The nanobody considered here covers a surface of protein TraK from Halomonadaceae formed by two helical stretches and their adjoining loops, where acidic side chains lie beside a hydrophobic patch. All structures and binding outcomes described are computed predictions, with no affinity measurements behind them.

The target sequence is: MNYSELIEGLKREDEEKAKTYGRYAFLKFRDEIKEALDNGYSAIAIWEHLSESGDMPVKYNQFTVYIRKFITKKL

The starting nanobody is: QVQLQESGGGTVQPGGSLKLSCSAAPEDSPRIYSMGWFRQAPGQEREFVAGISRVLKIAYYADSVKGRFTISRDNAMNAVYLQMNSVKAEDTAVYYCAANTEPRSVRSESSYAYWGQGTQVTVSS

Computed backbone of the complex, before any changes:
């Protein structure tokens, strides 16, 4: 295994771990996020507050994907 | 386990103001996410008054108190306050402080696992 392949493997591991944390963080706050959306708060405002507190380690685009997947799809 | 203590209840004239306080026992308490106020008048079901999210910092109010009551929170002290202005006879009730230790709906009574003993607010001439 050359160094390039090793580095690529480590990046892949980091990405999977970050994705798992991001999904867990979203689901932990799902009910509060849904309630805020239902009461007219914007997704960007919700994401900004959660990110500032360190509770949402995902980029905004991924956050909106989670809204569609876990909130709008009526789970 | 979280223990809640309300204070500030009493008698107030219509149109007057009153401030309720609630604090959580801080020793070894888990992180508190939402705190809120509910009230129950004689013969009525307990109803949501106001609540506030720790992380989202969003305050929610029952329609009957919007514009008259203000909820605020001191996260460092695990305390919540309800400023009641322009009070009406219909605001007479026992007021309960509530808290949860999971990020759950702020407006829903079933979201709250911990409840205070209640403090009486009486609006009379």

Residues are numbered sequentially along each chain, not by an antibody scheme. The binder's CDR1 loop meets target Lys28, Phe29, Glu32 and Asp55, its CDR2 reaches target Phe29, Tyr41 and Leu50, and its CDR3 follows the target helix from Lys28 to Glu35. Each mutant is made from, and compared with, the best binder so far, called the parent.

The first mutant combines Pro103→Met and Arg107→Asn in CDR3. The proline rests on target Lys28, Phe29 and Glu32, while the arginine lies against target Glu35 and hydrogen-bonds to it through the backbone. Applied to this binder, the pair yields a far looser predicted complex. No reliable binding arrangement emerges, and the effects of the two mutations cannot be separated.

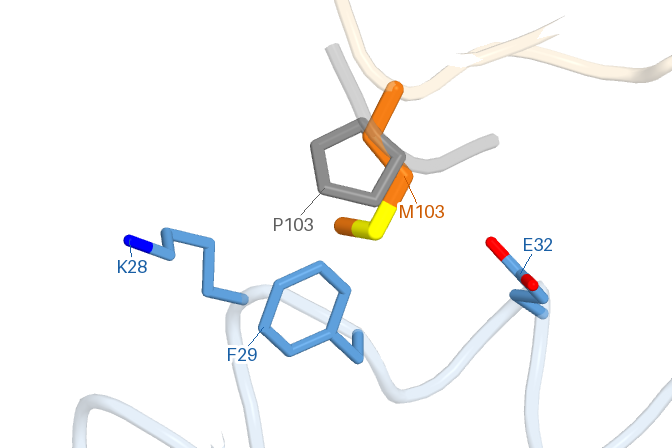
Pro103→Met is shown with the old side chain in gray, the new in orange, and target Lys28, Phe29 and Glu32 in blue. The close-ups each come from a single predicted structure, whose polar contacts are dashed; the description keeps to bonds found in a majority of the models.

Val106→Tyr alters another CDR3 residue whose backbone bonds to target Glu35. The mutant's modelled grip loosens greatly. Its placement is uncertain, but the large ring may be hard to accommodate while the backbone stays close to the helix.

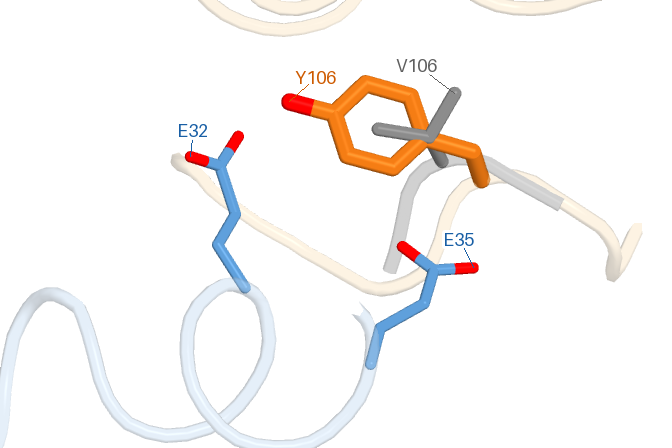
Val106→Tyr is overlaid on the parent's pose beside target Glu32 and Glu35.

Tyr33→Lys and Leu56→Asn are made together. The CDR1 tyrosine hydrogen-bonds to target Lys28 and touches Phe29, and the CDR2 leucine lies against target Glu32 and Leu50. Predicted binding deteriorates sharply relative to the parent. The complex becomes poorly defined, plausibly because polar groups replace hydrophobic surface, although either mutation could be responsible.

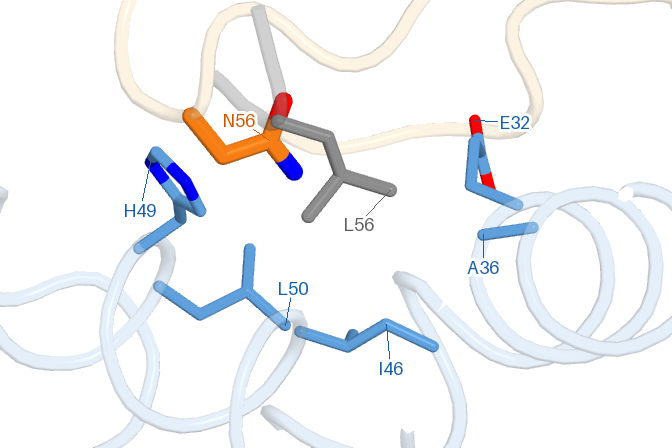
Leu56→Asn is shown among target Glu32, Ile46, His49 and Leu50.

Pro103→Ala with Arg104→Leu replaces the proline on the target helix and a neighbour that only grazes target Asp31 and Glu32. The computed outcome is a strongly destabilized complex. No dependable contacts can be assigned. Losing the proline ring may make CDR3 more flexible, but the leucine could also contribute.

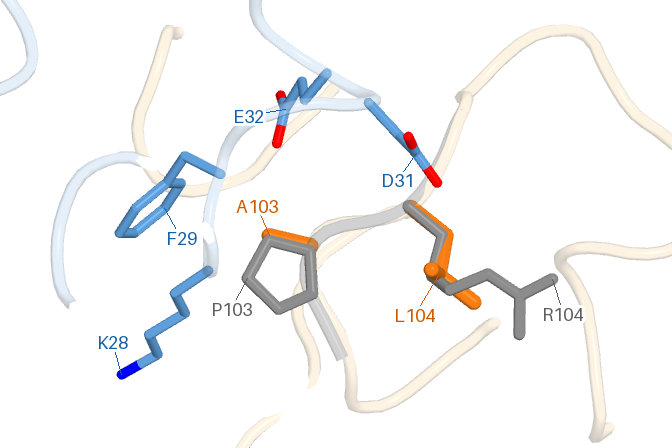
Pro103→Ala and Arg104→Leu appear with target Lys28, Phe29, Asp31 and Glu32.

Val55→Ala shortens a CDR2 side chain touching target Phe29, Leu50 and Asp55, and the accompanying Ser105→Thr adds a methyl group to a CDR3 residue hydrogen-bonded to target Glu35. The predicted interaction benefits, and this mutant becomes the parent. Ala55 retains the contact with Phe29, Thr105 lies against target Asp31 and Glu35, and binder Lys57 gains a salt bridge to target Glu52. The alanine may let CDR2 settle differently while the threonine adds packing, but neither alone can be credited.

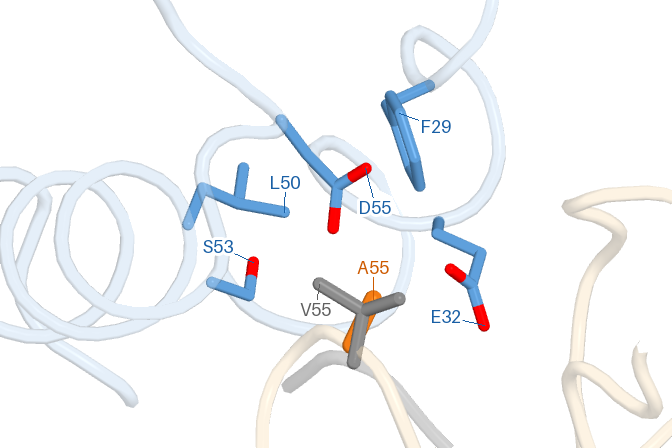
Val55→Ala is shown near target Phe29, Leu50 and Asp55.

Ile58→Lys changes the CDR2 residue that leans on Tyr41 in a target loop. Were the binder to adopt it, the expected result would be a large loss of binding. The mutant has no well-defined position on the target, suggesting that a flexible, charged side chain substitutes poorly for compact hydrocarbon against this ring.

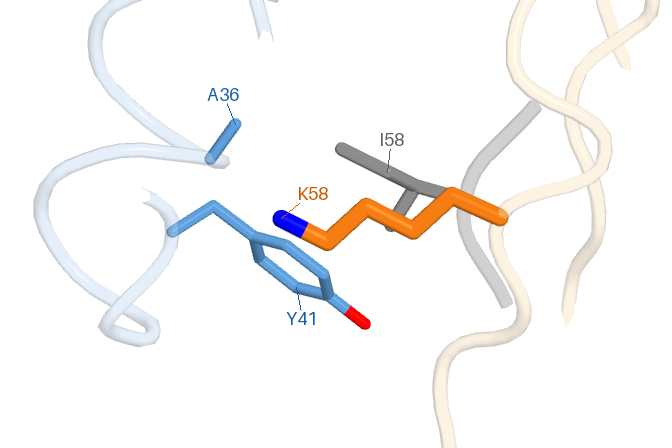
Ile58→Lys is overlaid on the parent's pose beside target Ala36 and Tyr41.

Tyr60→Thr replaces a CDR2 side chain that lies across target Glu35 and Asn39 and hydrogen-bonds to the backbone of Ala36. It yields a binder predicted to be much looser. The new contacts are uncertain, but threonine is probably too short to supply either the ring's packing or its distant hydroxyl.

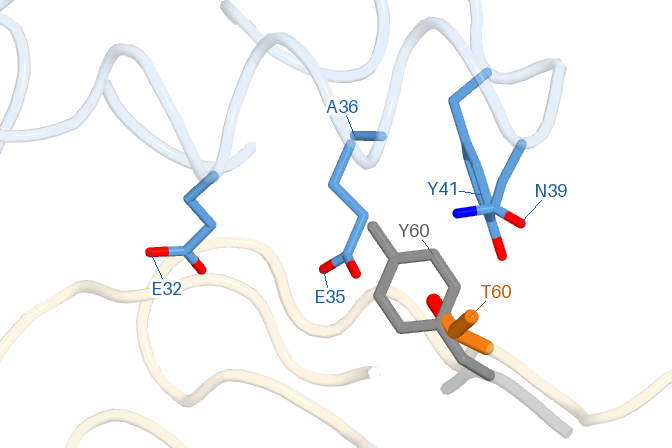
Tyr60→Thr appears with target Glu35, Ala36, Asn39 and Tyr41.

Ser53→Arg and Lys57→His both fall in CDR2, where the serine hydrogen-bonds to target Glu32 and the lysine touches target His49 and pairs with Glu52. The computed grip loosens severely, leaving no convincing arrangement. Arginine may be too large despite its complementary charge, or the shorter, mostly neutral histidine may forfeit the salt bridge.

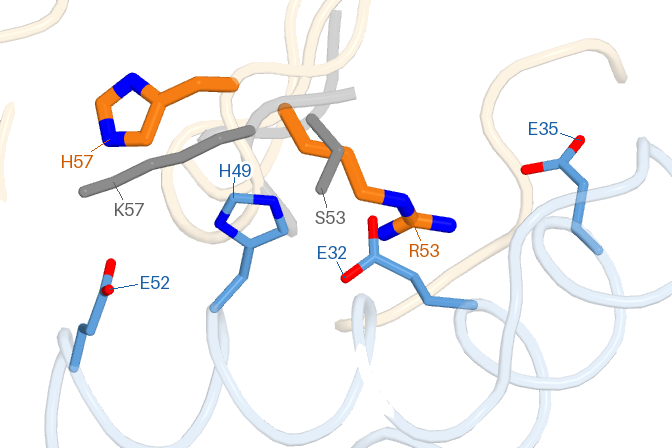
Ser53→Arg and Lys57→His are overlaid on the parent's pose with target Glu32, Glu35, His49 and Glu52.

Thr105→Val exchanges a hydroxyl for a methyl group beside target Asp31 and Glu35. Modelled binding deteriorates relative to the parent. Valine keeps the contact with Glu35 but not Asp31, and a new hydrogen bond from binder Arg107 to target Asn39 does not compensate. Since the two side chains have similar shapes, the hydroxyl probably suits these acidic surroundings.

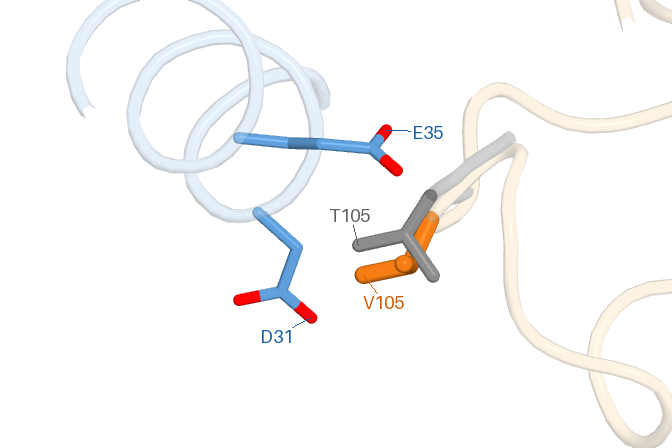
Thr105→Val is shown beside target Asp31 and Glu35.

Pro103→Phe is paired with Arg107→Ser. In this parent the proline touches target Lys28 and Phe29, and the arginine still engages target Glu35. The outcome is a marked destabilization of the predicted complex. With no trustworthy geometry to inspect, crowding by the phenyl ring and loss of loop rigidity remain only possibilities.

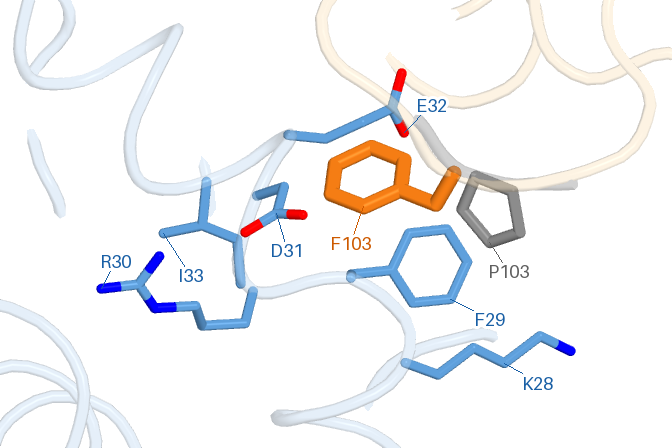
Pro103→Phe is overlaid on the parent's pose along target Lys28 to Ile33.

Tyr60→Asn and Pro103→Arg change residues at opposite ends of the same helical face, the tyrosine over target Glu35, Ala36 and Asn39 and the proline over Lys28 and Phe29. The computed interaction suffers heavily, and the binder cannot be placed reliably. Each mutation removes a ring from the interface, so either might suffice.

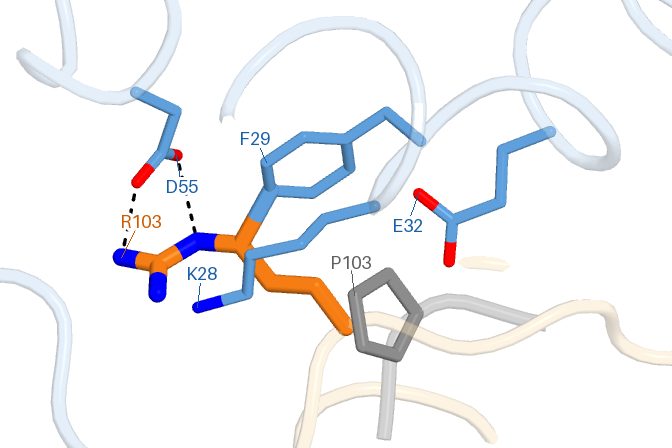
Pro103→Arg appears with target Lys28, Phe29, Glu32 and Asp55.

Thr105→Asn introduces an amide where threonine meets target Asp31 and Glu35. Adopting it would bring a large predicted loss of binding. The resulting contacts are unclear, but polarity alone seems insufficient here, and the compact shape of threonine probably matters too.

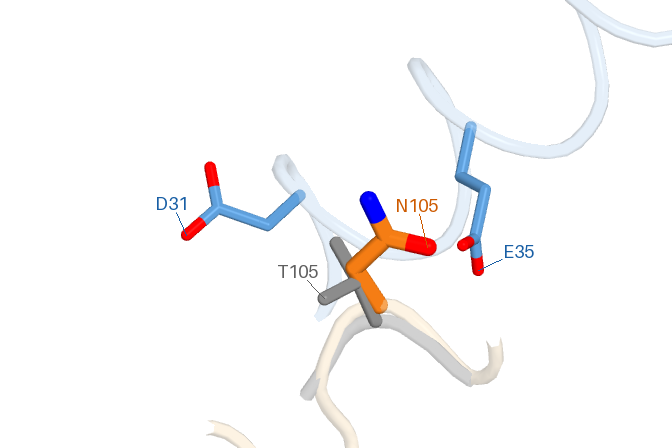
Thr105→Asn is overlaid on the parent's pose beside target Asp31 and Glu35.

Leu56→Ala trims a side chain that spans both target helices, touching Glu32, Ile46 and Leu50. It yields a far looser binder in the prediction, with no settled orientation. Alanine presumably leaves a hydrophobic space unfilled, a reading consistent with the earlier mutant carrying asparagine here.

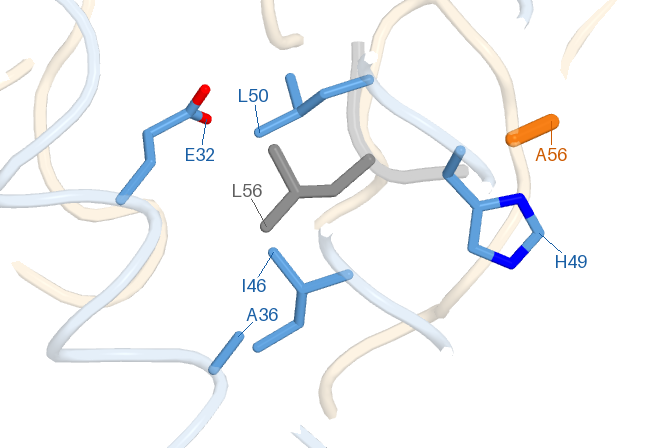
Leu56→Ala is overlaid on the parent's pose among target Glu32, Ile46 and Leu50.

Ala55→Ile enlarges the CDR2 residue adjoining target Phe29. The modelled grip loosens. Isoleucine touches the target's Ser53 instead, and binder Ser34 loses its hydrogen bond to target Glu32, suggesting that the branched side chain shifts the binder's seating.

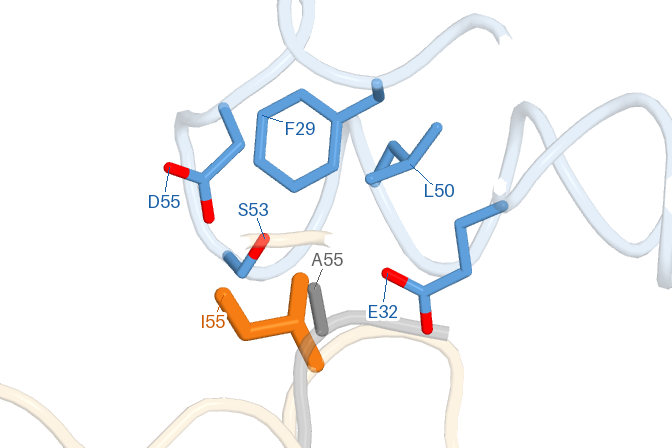
Ala55→Ile is shown near target Phe29, Leu50, Ser53 and Asp55.

Ser34→Lys replaces the CDR1 serine that hydrogen-bonds to target Glu32. Predicted binding deteriorates steeply relative to the parent, and no clear complex forms. Although lysine could in principle pair with glutamate, there may be too little room for its long side chain.

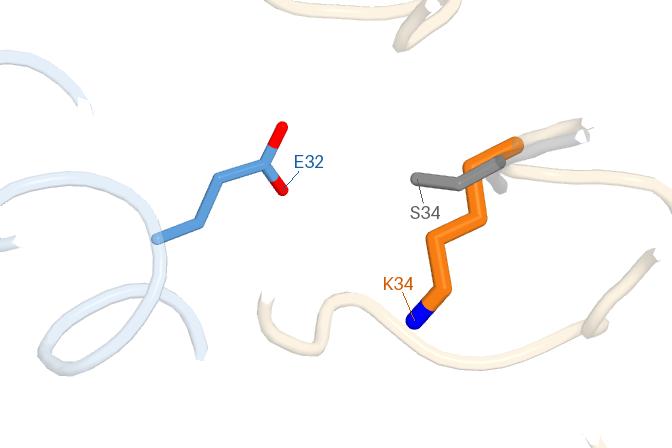
Ser34→Lys appears beside target Glu32.

Arg54→Leu changes a CDR2 residue with no persistent contact with the target. The computed outcome is a greatly stabilized complex, and this mutant becomes the parent. Leucine makes no lasting contact either, but the backbone of binder Leu56 gains a hydrogen bond to target His49, while the bond from binder Ser34 to target Glu32 disappears. Direct contacts at the mutated position do not explain the gain, which may arise through the shape of the loop.

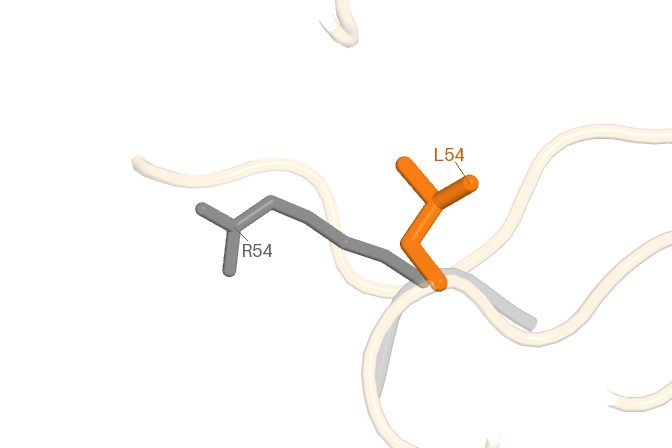
Arg54→Leu is shown with no target residue near enough to draw.

Ala55→Phe places an aromatic ring where alanine touches target Phe29. The predicted interaction suffers. Phenylalanine reaches target Asp55 as well as Phe29, but the backbone bond from binder Leu56 to target His49 is lost. As with isoleucine, added bulk appears to disturb contacts elsewhere.

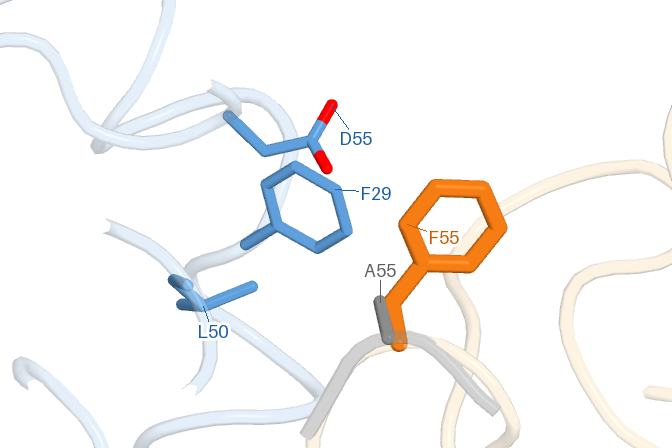
Ala55→Phe appears with target Phe29, Leu50 and Asp55.

Arg107→Leu removes the charge from a residue that lies against target Glu35 and bonds to it through the backbone. Were the binder to take it on, essentially no change in binding would be expected, so the parent is retained. Leucine preserves the packing and the backbone bond, implying that the charge contributes little.

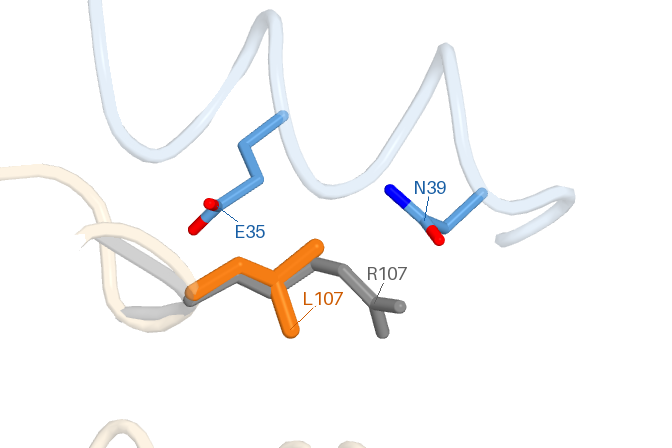
Arg107→Leu is shown beside target Glu35 and Asn39.

Tyr33→Trp enlarges the CDR1 aromatic residue that rests on target Lys28 and Phe29 and hydrogen-bonds to the former. It yields a much looser predicted binder. Tryptophan keeps that packing and reaches target Asp55, but the hydrogen bond disappears, as does the contact between binder Pro103 and target Glu32. The site probably depends on both the hydroxyl and the size of tyrosine.

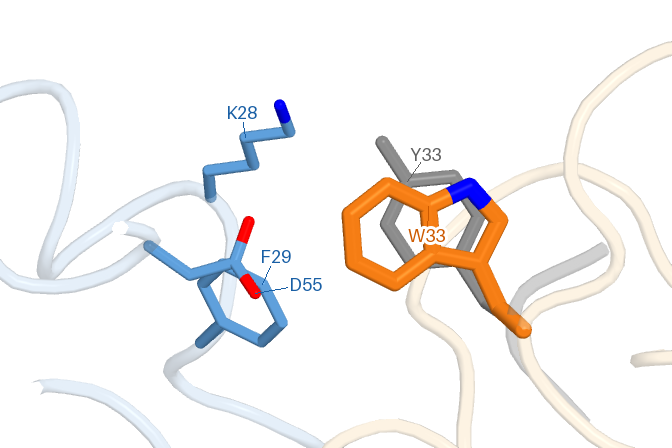
Tyr33→Trp appears with target Lys28, Phe29 and Asp55.

The best design overall carries Arg54→Leu, Val55→Ala and Ser105→Thr. It is predicted to bind far better than the starting nanobody, through a confidently modelled interface.

Its sequence is: QVQLQESGGGTVQPGGSLKLSCSAAPEDSPRIYSMGWFRQAPGQEREFVAGISLALKIAYYADSVKGRFTISRDNAMNAVYLQMNSVKAEDTAVYYCAANTEPRTVRSESSYAYWGQGTQVTVSS

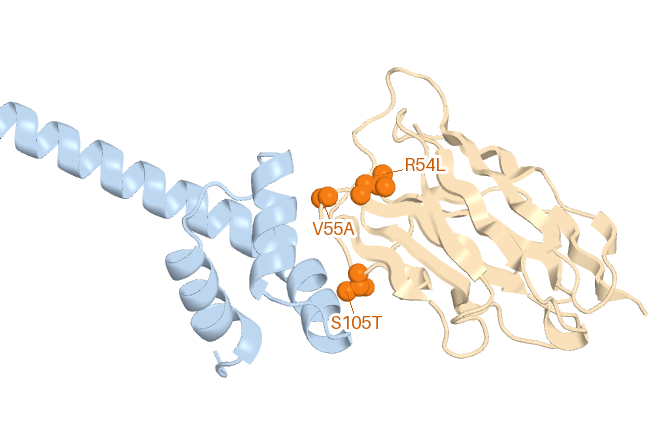
The final complex is shown with the target in pale blue, the binder in pale orange, and the side chains that differ from the start as orange spheres.

The predictions favor a binder that meets this target with closely fitted hydrophobic and aromatic side chains. In CDR2, Leu56 bridges the target helices, Ile58 covers target Tyr41, and Tyr60 reaches the backbone of target Ala36, while Tyr33 in CDR1 engages target Lys28 and Phe29. They also favor a small residue at binder position 55 and leucine over arginine at 54. Binder Pro103 seems worth keeping, although it is never mutated alone.

Around target Asp31, Glu32 and Glu35, the predictions favor small hydroxyl-bearing binder residues, namely Thr105, Ser34 and, less certainly, Ser53, together with backbone hydrogen bonds from positions 106 and 107, the latter accepting either arginine or leucine. Salt bridges from binder Arg31 to target Asp55 and from binder Lys57 to target Glu52 complete the modelled interface, though neither is tested in isolation. The changes to avoid are added bulk at binder positions 33, 55 and 106, shortening at 56 and 60, lysine at 58, and long basic side chains in place of the serines facing target Glu32.